A proline, set in a loop just ahead of a helix bearing a phenylalanine and a tryptophan, is the landmark of this site on a cytochrome c oxidase subunit from Opisthokonta. The site also takes in the target's first helix and a polar loop of asparagines and glutamines.

Target sequence: METQAQIELRKKVWAPPFDARFPNQNQTRNCWQNYVDYYRCQKLKGEDYAPCEYFKKVFTQLCPGFWVEQWDDQRANGAFAGKI

Starting minibinder, 88 residues: SRIFKRLYRRFGKYYNPEQRFILEEMAKTELGDRFLDFLGDDLDDLVDFLDAEPDDDSEEFAKAFELFHNYFIRFVKKYLSKDALLNQ

Predicted complex (target, then binder):
């Protein structure tokens, strides 16, 4: 049975649709892949290519804010481990 | 839920403002207890983590945080998002 709290949050909260690469418990990898794909997309297509922004929308929902801050800092300092 | 509020106090600072909003609403309502039910047997691991109080830079913290986070995203997708009805 749905509760009022569940109903109200569902009006405000977006989540990405099912992704067969990450069907359930591997949401850490799902987060990472969308973060990397955002920056790969920008490198290949340019920073003004609007379809890249979908990857950012996804990783913003999936990744803890702290990990994004760390990865942003690592990219700025040339220390990021992912292949962009 | 007292256990969920303990989890939020320990992990909440690592989330962005939108994620913290969701977690705070869960802490204020019955959704916190429903999240604990959703964890099932894995709740024991998070309770053990809370009682042990390892440092934030420990391997134990990293494992507990990843477990919590995976369940949090799964719970949001299943119950708390605009697309939740499509996943039922």
């Amino acid at each position: 049975m749905e509760t009022q709290a569940q109903i109200e949050l569902r009006k405000k909260v977006w989540a990405p649709p099912f992704d067969a690469r990450f069907p359930n418990q591997n949401q850490t990898r799902n987060c990472w892949q969308n973060y990397v794909d955002y920056y790969r997309c920008q490198k290949l297509k340019g920073e003004d290519y609007a379809p890249c922004e979908y990857f950012k929308k996804v990783f913003t929902q999936l990744c803890p804010g702290f990990w994004v801050e760390q990865w942003d800092d690592q990219r700025a300092n040339g220390a990021f481990a992912g292949k962009i | 839920s007292r256990i969920f509020k303990r989890l939020y106090r320990r992990f909440g600072k690592y989330y962005n403002p939108e994620q913290r909003f969701i977690l705070e609403e869960m802490a204020k309502t019955e959704l916190g207890d429903r999240f604990l039910d959703f964890l099932g047997d894995d709740l024991d691991d998070l309770v053990d983590f809370l009682d042990a109080e390892p440092d934030d830079d420990s391997e134990e913290f990293a494992k507990a945080f990843e477990l919590f986070h995976n369940y949090f995203i799964r719970f949001v997708k299943k119950y708390l998002s605009k697309d939740a009805l499509l996943n039922q």

All structures and binding effects here are computed, and only experiments could confirm them. Each trial edits the reference, meaning the best binder so far, which at first is the starting design.

## Trial 1: Asn16

With Asn16→Glu, the design is expected to be a weaker binder. Asn16, in a binder loop, hydrogen-bonds to the backbone of target Thr60. Glutamate loses that bond and rests against target Gly65, near the target's negatively charged Glu69. Both the missing hydrogen-bond donor and charge repulsion may contribute.

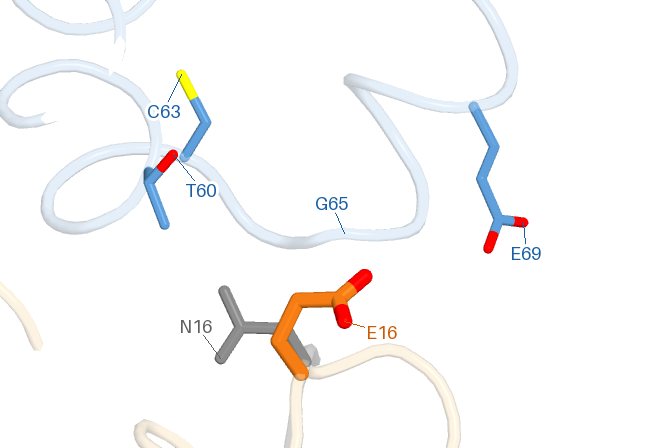
Asn16→Glu, with the old side chain gray, the new one orange, and target Thr60, Cys63, Gly65 and Glu69 blue. The close-ups each come from a single predicted structure, whose polar contacts are dashed; a bond that most other predictions lack is treated as absent in the text.

## Trial 2: Glu25 and Lys82

Glu25→Ile and Lys82→Glu together are expected to give a weaker binder. In binder helix 2, isoleucine touches target Leu9 as glutamate did. Loop residue 82, however, loses its backbone hydrogen bond to target Val13. That loss is the likelier cause, although this pair cannot separate the edits.

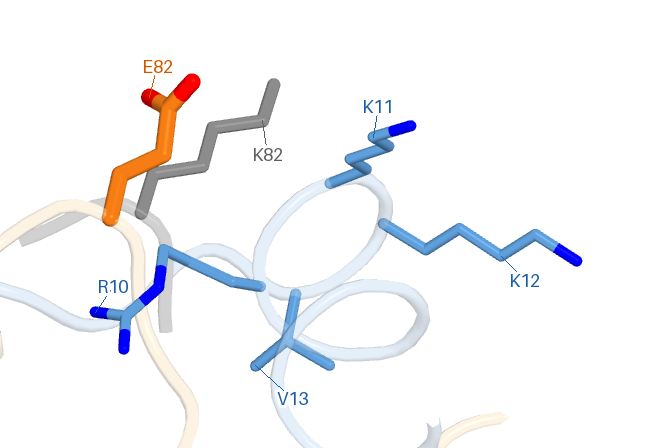
Lys82→Glu beside target Arg10, Lys11, Lys12 and Val13.

## Trial 3: Tyr14 and Arg74

Tyr14→Ala with Arg74→Ser leaves predicted binding about the same, so the reference stays. In helix 1, alanine gives up the ring's packing against target Phe66 but keeps the backbone bonds to target Gly65 and Phe66. In helix 5, serine still touches target Asn24 and adds a hydrogen bond to its backbone. Either both edits matter little or they cancel.

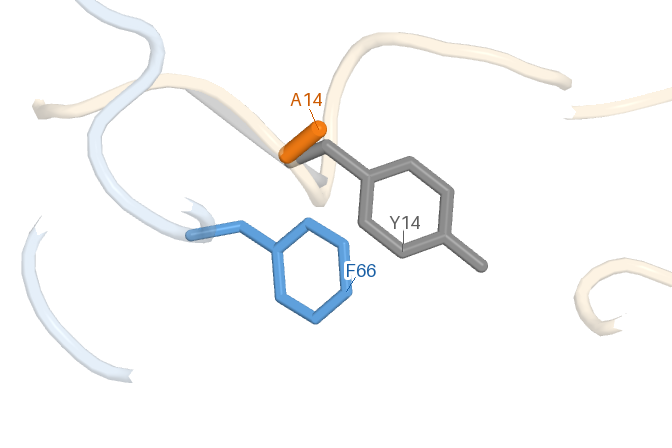
Tyr14→Ala next to target Phe66.

## Trial 4: Ala62 and Leu85

The design carrying Ala62→Gln and Leu85→Arg is expected to be a stronger binder and becomes the reference. Position 62, in helix 5, has no lasting target contact with either side chain. Loop residue 85 trades packing against target Arg10 for a positive charge near it, normally unfavorable. Elsewhere, binder Glu66 shifts from target Thr28 to Trp67. These contacts do not readily explain the gain.

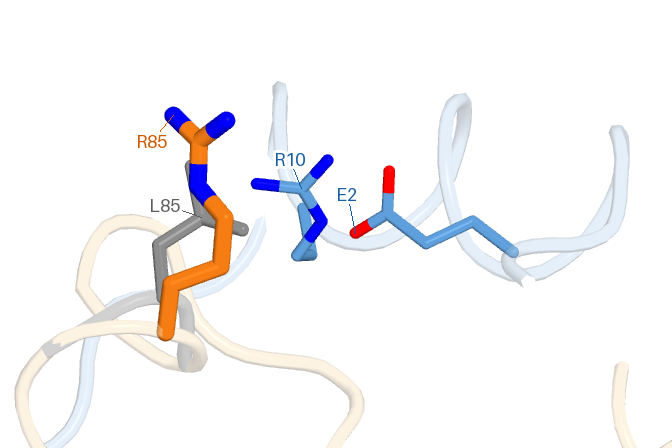
Leu85→Arg with target Glu2 and Arg10.

## Trial 5: Lys77

Lys77→Gln is expected to make a stronger binder, and it is carried forward. The helix 5 lysine lay against target Pro16 and hydrogen-bonded to target Gln27. Glutamine instead bonds to the target backbone at Pro16 and Pro17 and touches Phe18. A neutral amide may suit this target loop better than a charge, which is costly to remove from water.

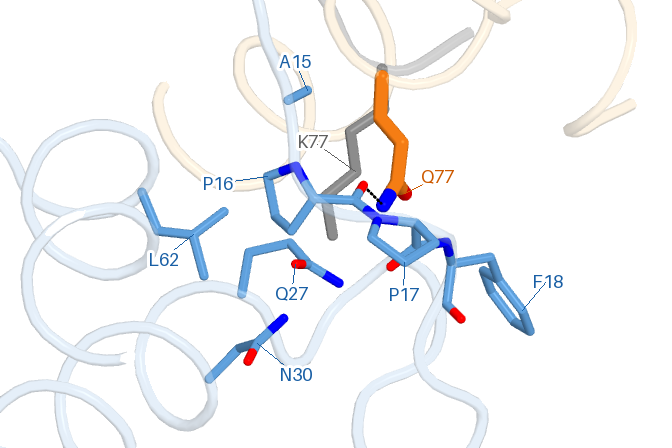
Lys77→Gln among target Ala15, Pro16, Pro17, Phe18, Gln27, Asn30 and Leu62.

## Trial 6: Ala84 and Asn87

After Ala84→Phe and Asn87→Ile, a weaker binder is expected. In the binder's tail, Ala84 only grazed target Arg10, and Asn87 brushed target Pro17 and Phe18. Neither replacement settles on the target, and binder Ser81 loses contact with target Val13. The added hydrophobic bulk apparently finds no partner.

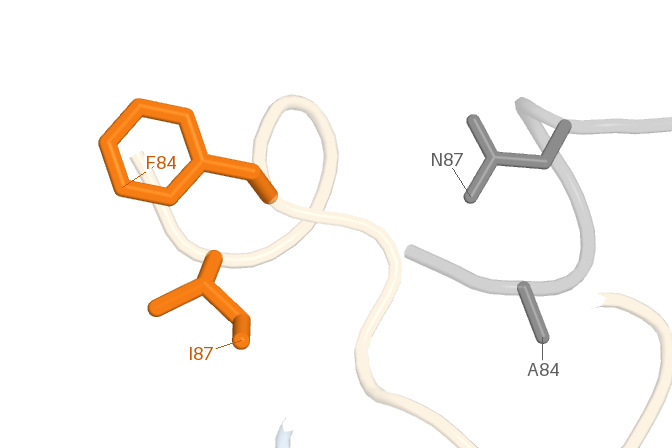
Ala84→Phe and Asn87→Ile, with the old binder overlaid on the new pose and no target residue near enough to draw.

## Trial 7: Gln19 and Phe65

Combining Gln19→Met with Phe65→Tyr is expected to produce a far weaker binder. From helix 2, Gln19 hydrogen-bonds to the target backbone at Gln61, Cys63 and Gly65. Methionine, lacking the amide, merely touches Gln61. In helix 5, tyrosine keeps target Pro64 but exchanges Trp67 for Phe66. The lost bonds are a plausible cause, though either edit could be costly.

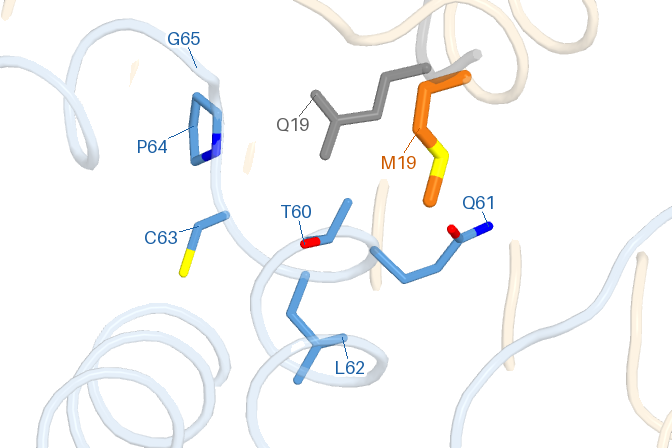
Gln19→Met against the target stretch from Thr60 to Gly65.

## Trial 8: Lys82

On its own, Lys82→Glu is expected to yield a weaker binder. As in trial 2, the backbone bond to target Val13 disappears, leaving only glancing contact with it and target Arg10. Glutamate has the same backbone atoms as lysine, so the side chain presumably influences how this binder loop sits.

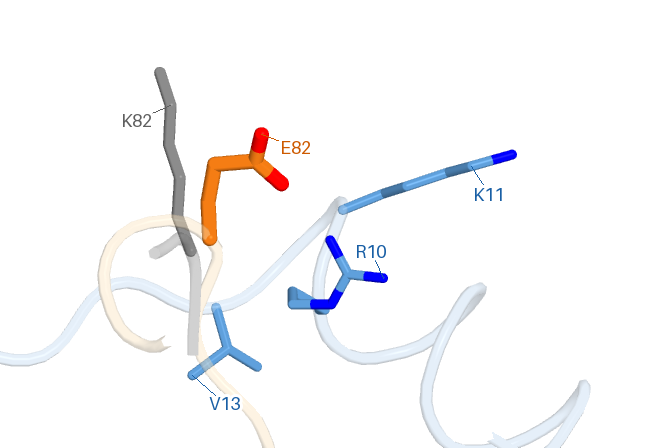
Lys82→Glu near target Arg10, Lys11 and Val13.

## Trial 9: Leu31

The Leu31→Met variant is expected to be a weaker binder. Leucine, in helix 3, nestles against Ala5 and Gln6 of the target's first helix, whereas methionine retains only Gln6. Both are hydrophobic, which suggests that leucine's branched shape is what fits.

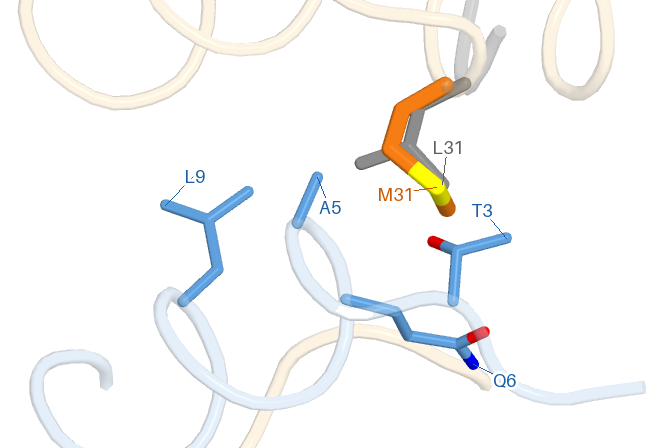
Leu31→Met with target Thr3, Ala5, Gln6 and Leu9.

## Trial 10: Phe65 and Leu80

Phe65→Val plus Leu80→Ala is expected to give a much weaker binder. Both edits shrink helix 5 side chains. Valine leaves target Pro64 and Trp67 for Phe66, while alanine leaves target Gln6 and Leu9 for Val13. Hydrophobic packing probably suffers in both regions, but each edit's share is unknown.

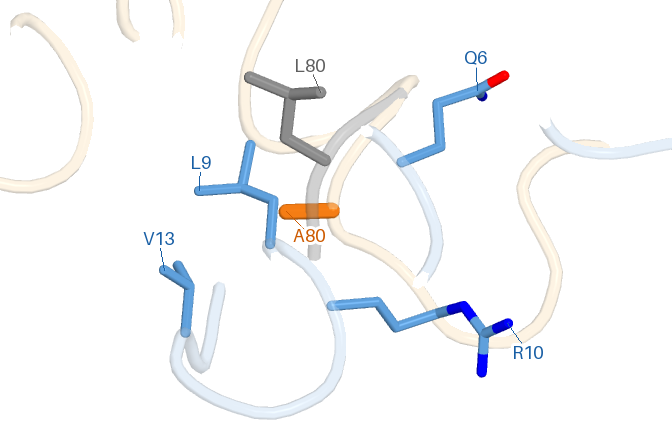
Leu80→Ala facing target Gln6, Leu9, Arg10 and Val13.

## Trial 11: Arg34 and Arg85

With Arg34→Met and Arg85→Leu, the design is expected to bind about as well as the reference, which is retained. In helix 3, methionine replaces a hydrogen bond to target Gln6 with packing. Leu85 removes the charge near target Arg10 but makes no consistent contact. Unless the effects offset each other, neither binder arginine seems essential.

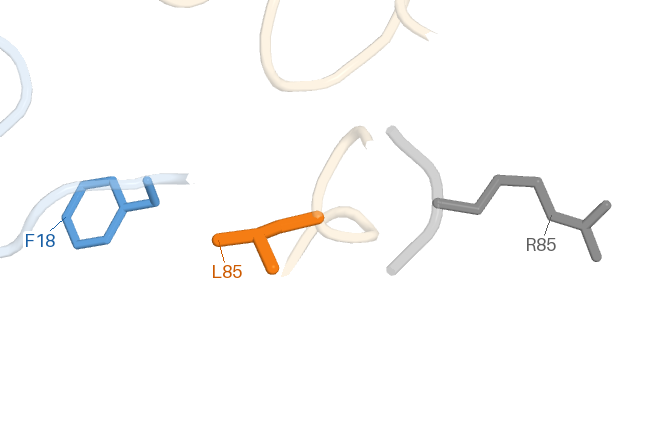
Arg85→Leu and target Phe18, with the old binder overlaid on the new pose.

## Trial 12: Glu30

Glu30→Met is expected to leave the design a weaker binder. This helix 3 glutamate both touches and hydrogen-bonds to target Thr3. Methionine preserves only the touch, so the polar interaction appears to be worth keeping.

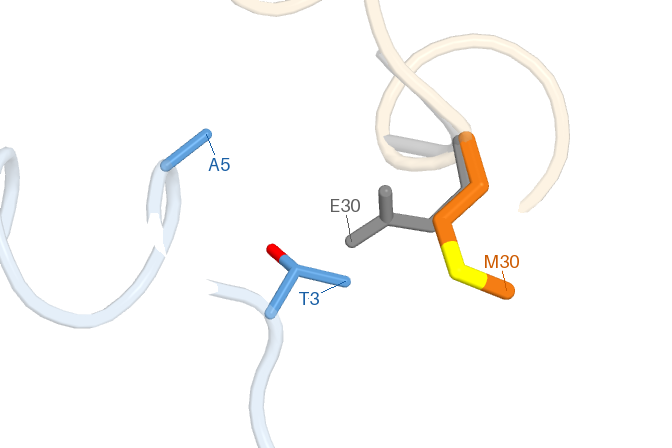
Glu30→Met beside target Thr3 and Ala5.

## Trial 13: Glu66 and Leu67

From Glu66→Leu and Leu67→Val, a stronger binder is expected, and both helix 5 edits enter the reference. Leu66 lies against target Trp67 as glutamate did, and a nonpolar side chain plausibly suits that ring better. Position 67 stays off the target, though an indirect contribution is possible. Nearby, binder Phe65 moves from target Trp67 to Phe66, and binder Asn70 swaps a hydrogen bond to the backbone of target Gln25 for one to Asn26.

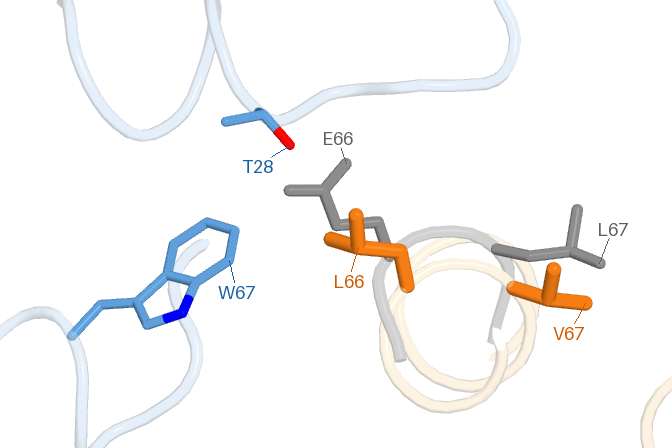
Glu66→Leu and Leu67→Val with target Thr28 and Trp67.

## Trial 14: Glu25 and Asn70

Glu25→Met paired with Asn70→Tyr is expected to make a far weaker binder. Methionine keeps target Leu9 and adds Ala5. In helix 5, tyrosine lies along the target's polar loop but loses asparagine's hydrogen bonds to target Asn26 and the Gln27 backbone. That looks the more damaging change, although position 25 cannot be excluded.

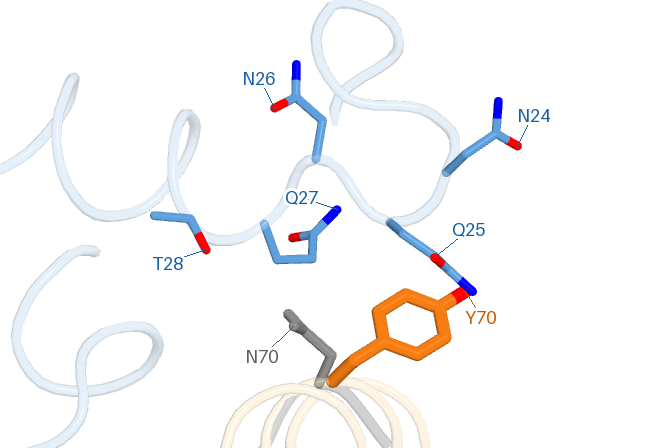
Asn70→Tyr along the target stretch from Asn24 to Thr28.

## Trial 15: Tyr14 and Gln77

A design with Tyr14→Arg and Gln77→Leu is expected to be a weaker binder. Arginine preserves tyrosine's backbone bonds and its packing against target Phe66. In the current reference Gln77 simply rests on target Ala15, without its earlier hydrogen bonds, and leucine shifts to target Pro16. Binder Asn70 also loses target Asn26, but no clear cause emerges.

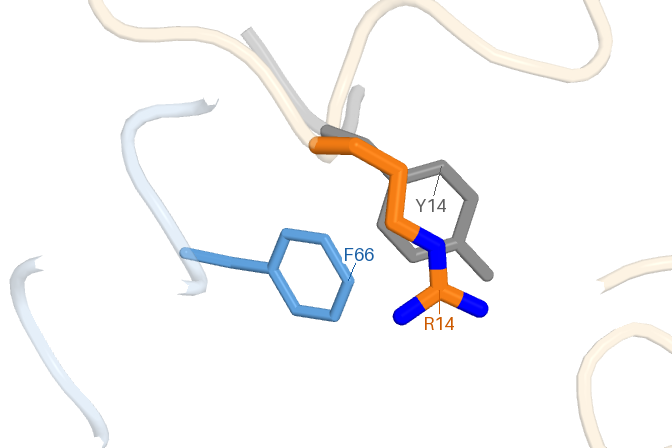
Tyr14→Arg next to target Phe66.

## Trial 16: Leu66 and Asn70

Leu66→Val and Asn70→Glu are expected to result in a much weaker binder. Valine still touches target Trp67. Glutamate hydrogen-bonds to target Gln27 and Thr28 but abandons Asn26. Read alongside trial 14, this suggests that the loop prefers a small neutral amide, though neither trial changes position 70 alone.

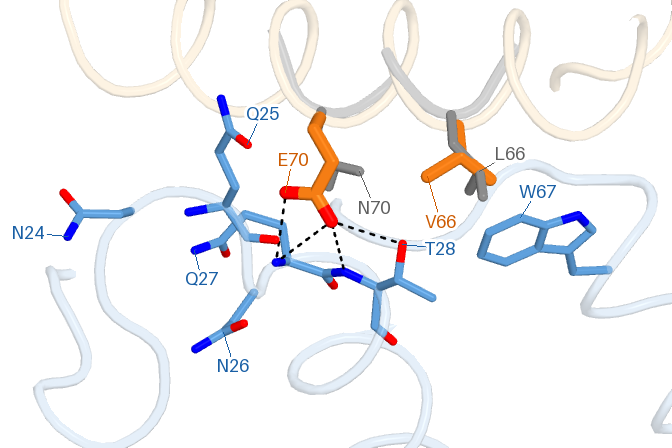
Asn70→Glu and Leu66→Val with target Asn24 through Thr28 and Trp67.

## Trial 17: Tyr15 and Asn87

With Tyr15→Met and Asn87→Ala, the expectation is a far weaker binder. Tyr15, in a binder loop, leans on target Pro64, while methionine finds no stable contact. Binder Tyr14 and Gln19 also lose some of their original backbone partners. Ala87 only skims target Phe18. Aromatic rings often pack well against proline, and this one may help position its neighbors, though its effect is not isolated.

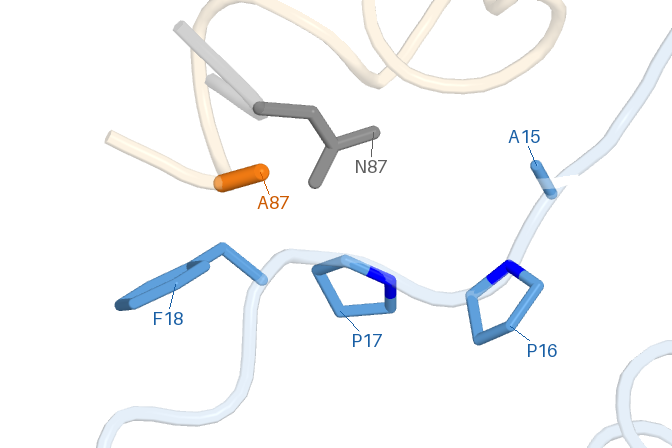
Asn87→Ala near target Ala15, Pro16, Pro17 and Phe18.

## The resulting design

The best design is the reference from trial 13, which carries Ala62→Gln, Glu66→Leu, Leu67→Val, Lys77→Gln and Leu85→Arg. It is expected to be a far stronger binder than the start, and its interface is predicted with confidence.

Final sequence: SRIFKRLYRRFGKYYNPEQRFILEEMAKTELGDRFLDFLGDDLDDLVDFLDAEPDDDSEEFQKAFLVFHNYFIRFVQKYLSKDARLNQ

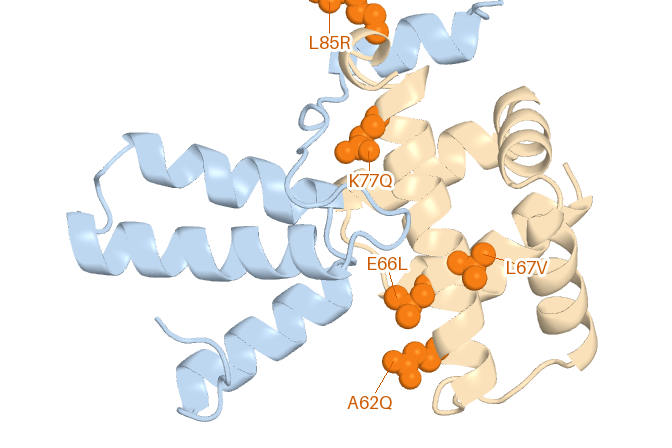
The whole final complex, with the target pale blue, the binder pale orange, and side chains that differ from the start as orange spheres.

Around target Pro64, the predictions favor aromatic rings at binder positions 15 and 65, with the amides of Asn16 and Gln19 bonding to the target backbone. They favor leucine at binder position 66, against target Trp67, and neutral amides facing the target's loops: asparagine at 70 and glutamine at 77. Along the target's first helix and its flanks, they favor binder leucines at 31 and 80, a hydrogen-bonding Glu30, and Lys82 with its backbone paired to target Val13. Single edits support the preferences at 16, 30, 31, 77 and 82, while the rest are inferred from pairs.

The predictions argue against glutamate at binder positions 16, 70 or 82, against shrinking the hydrophobic anchors, and against adding hydrophobic bulk at 84 and 87. They also disfavor replacing the hydrogen-bonding side chains at 19, 30 and 70 with ones that only pack.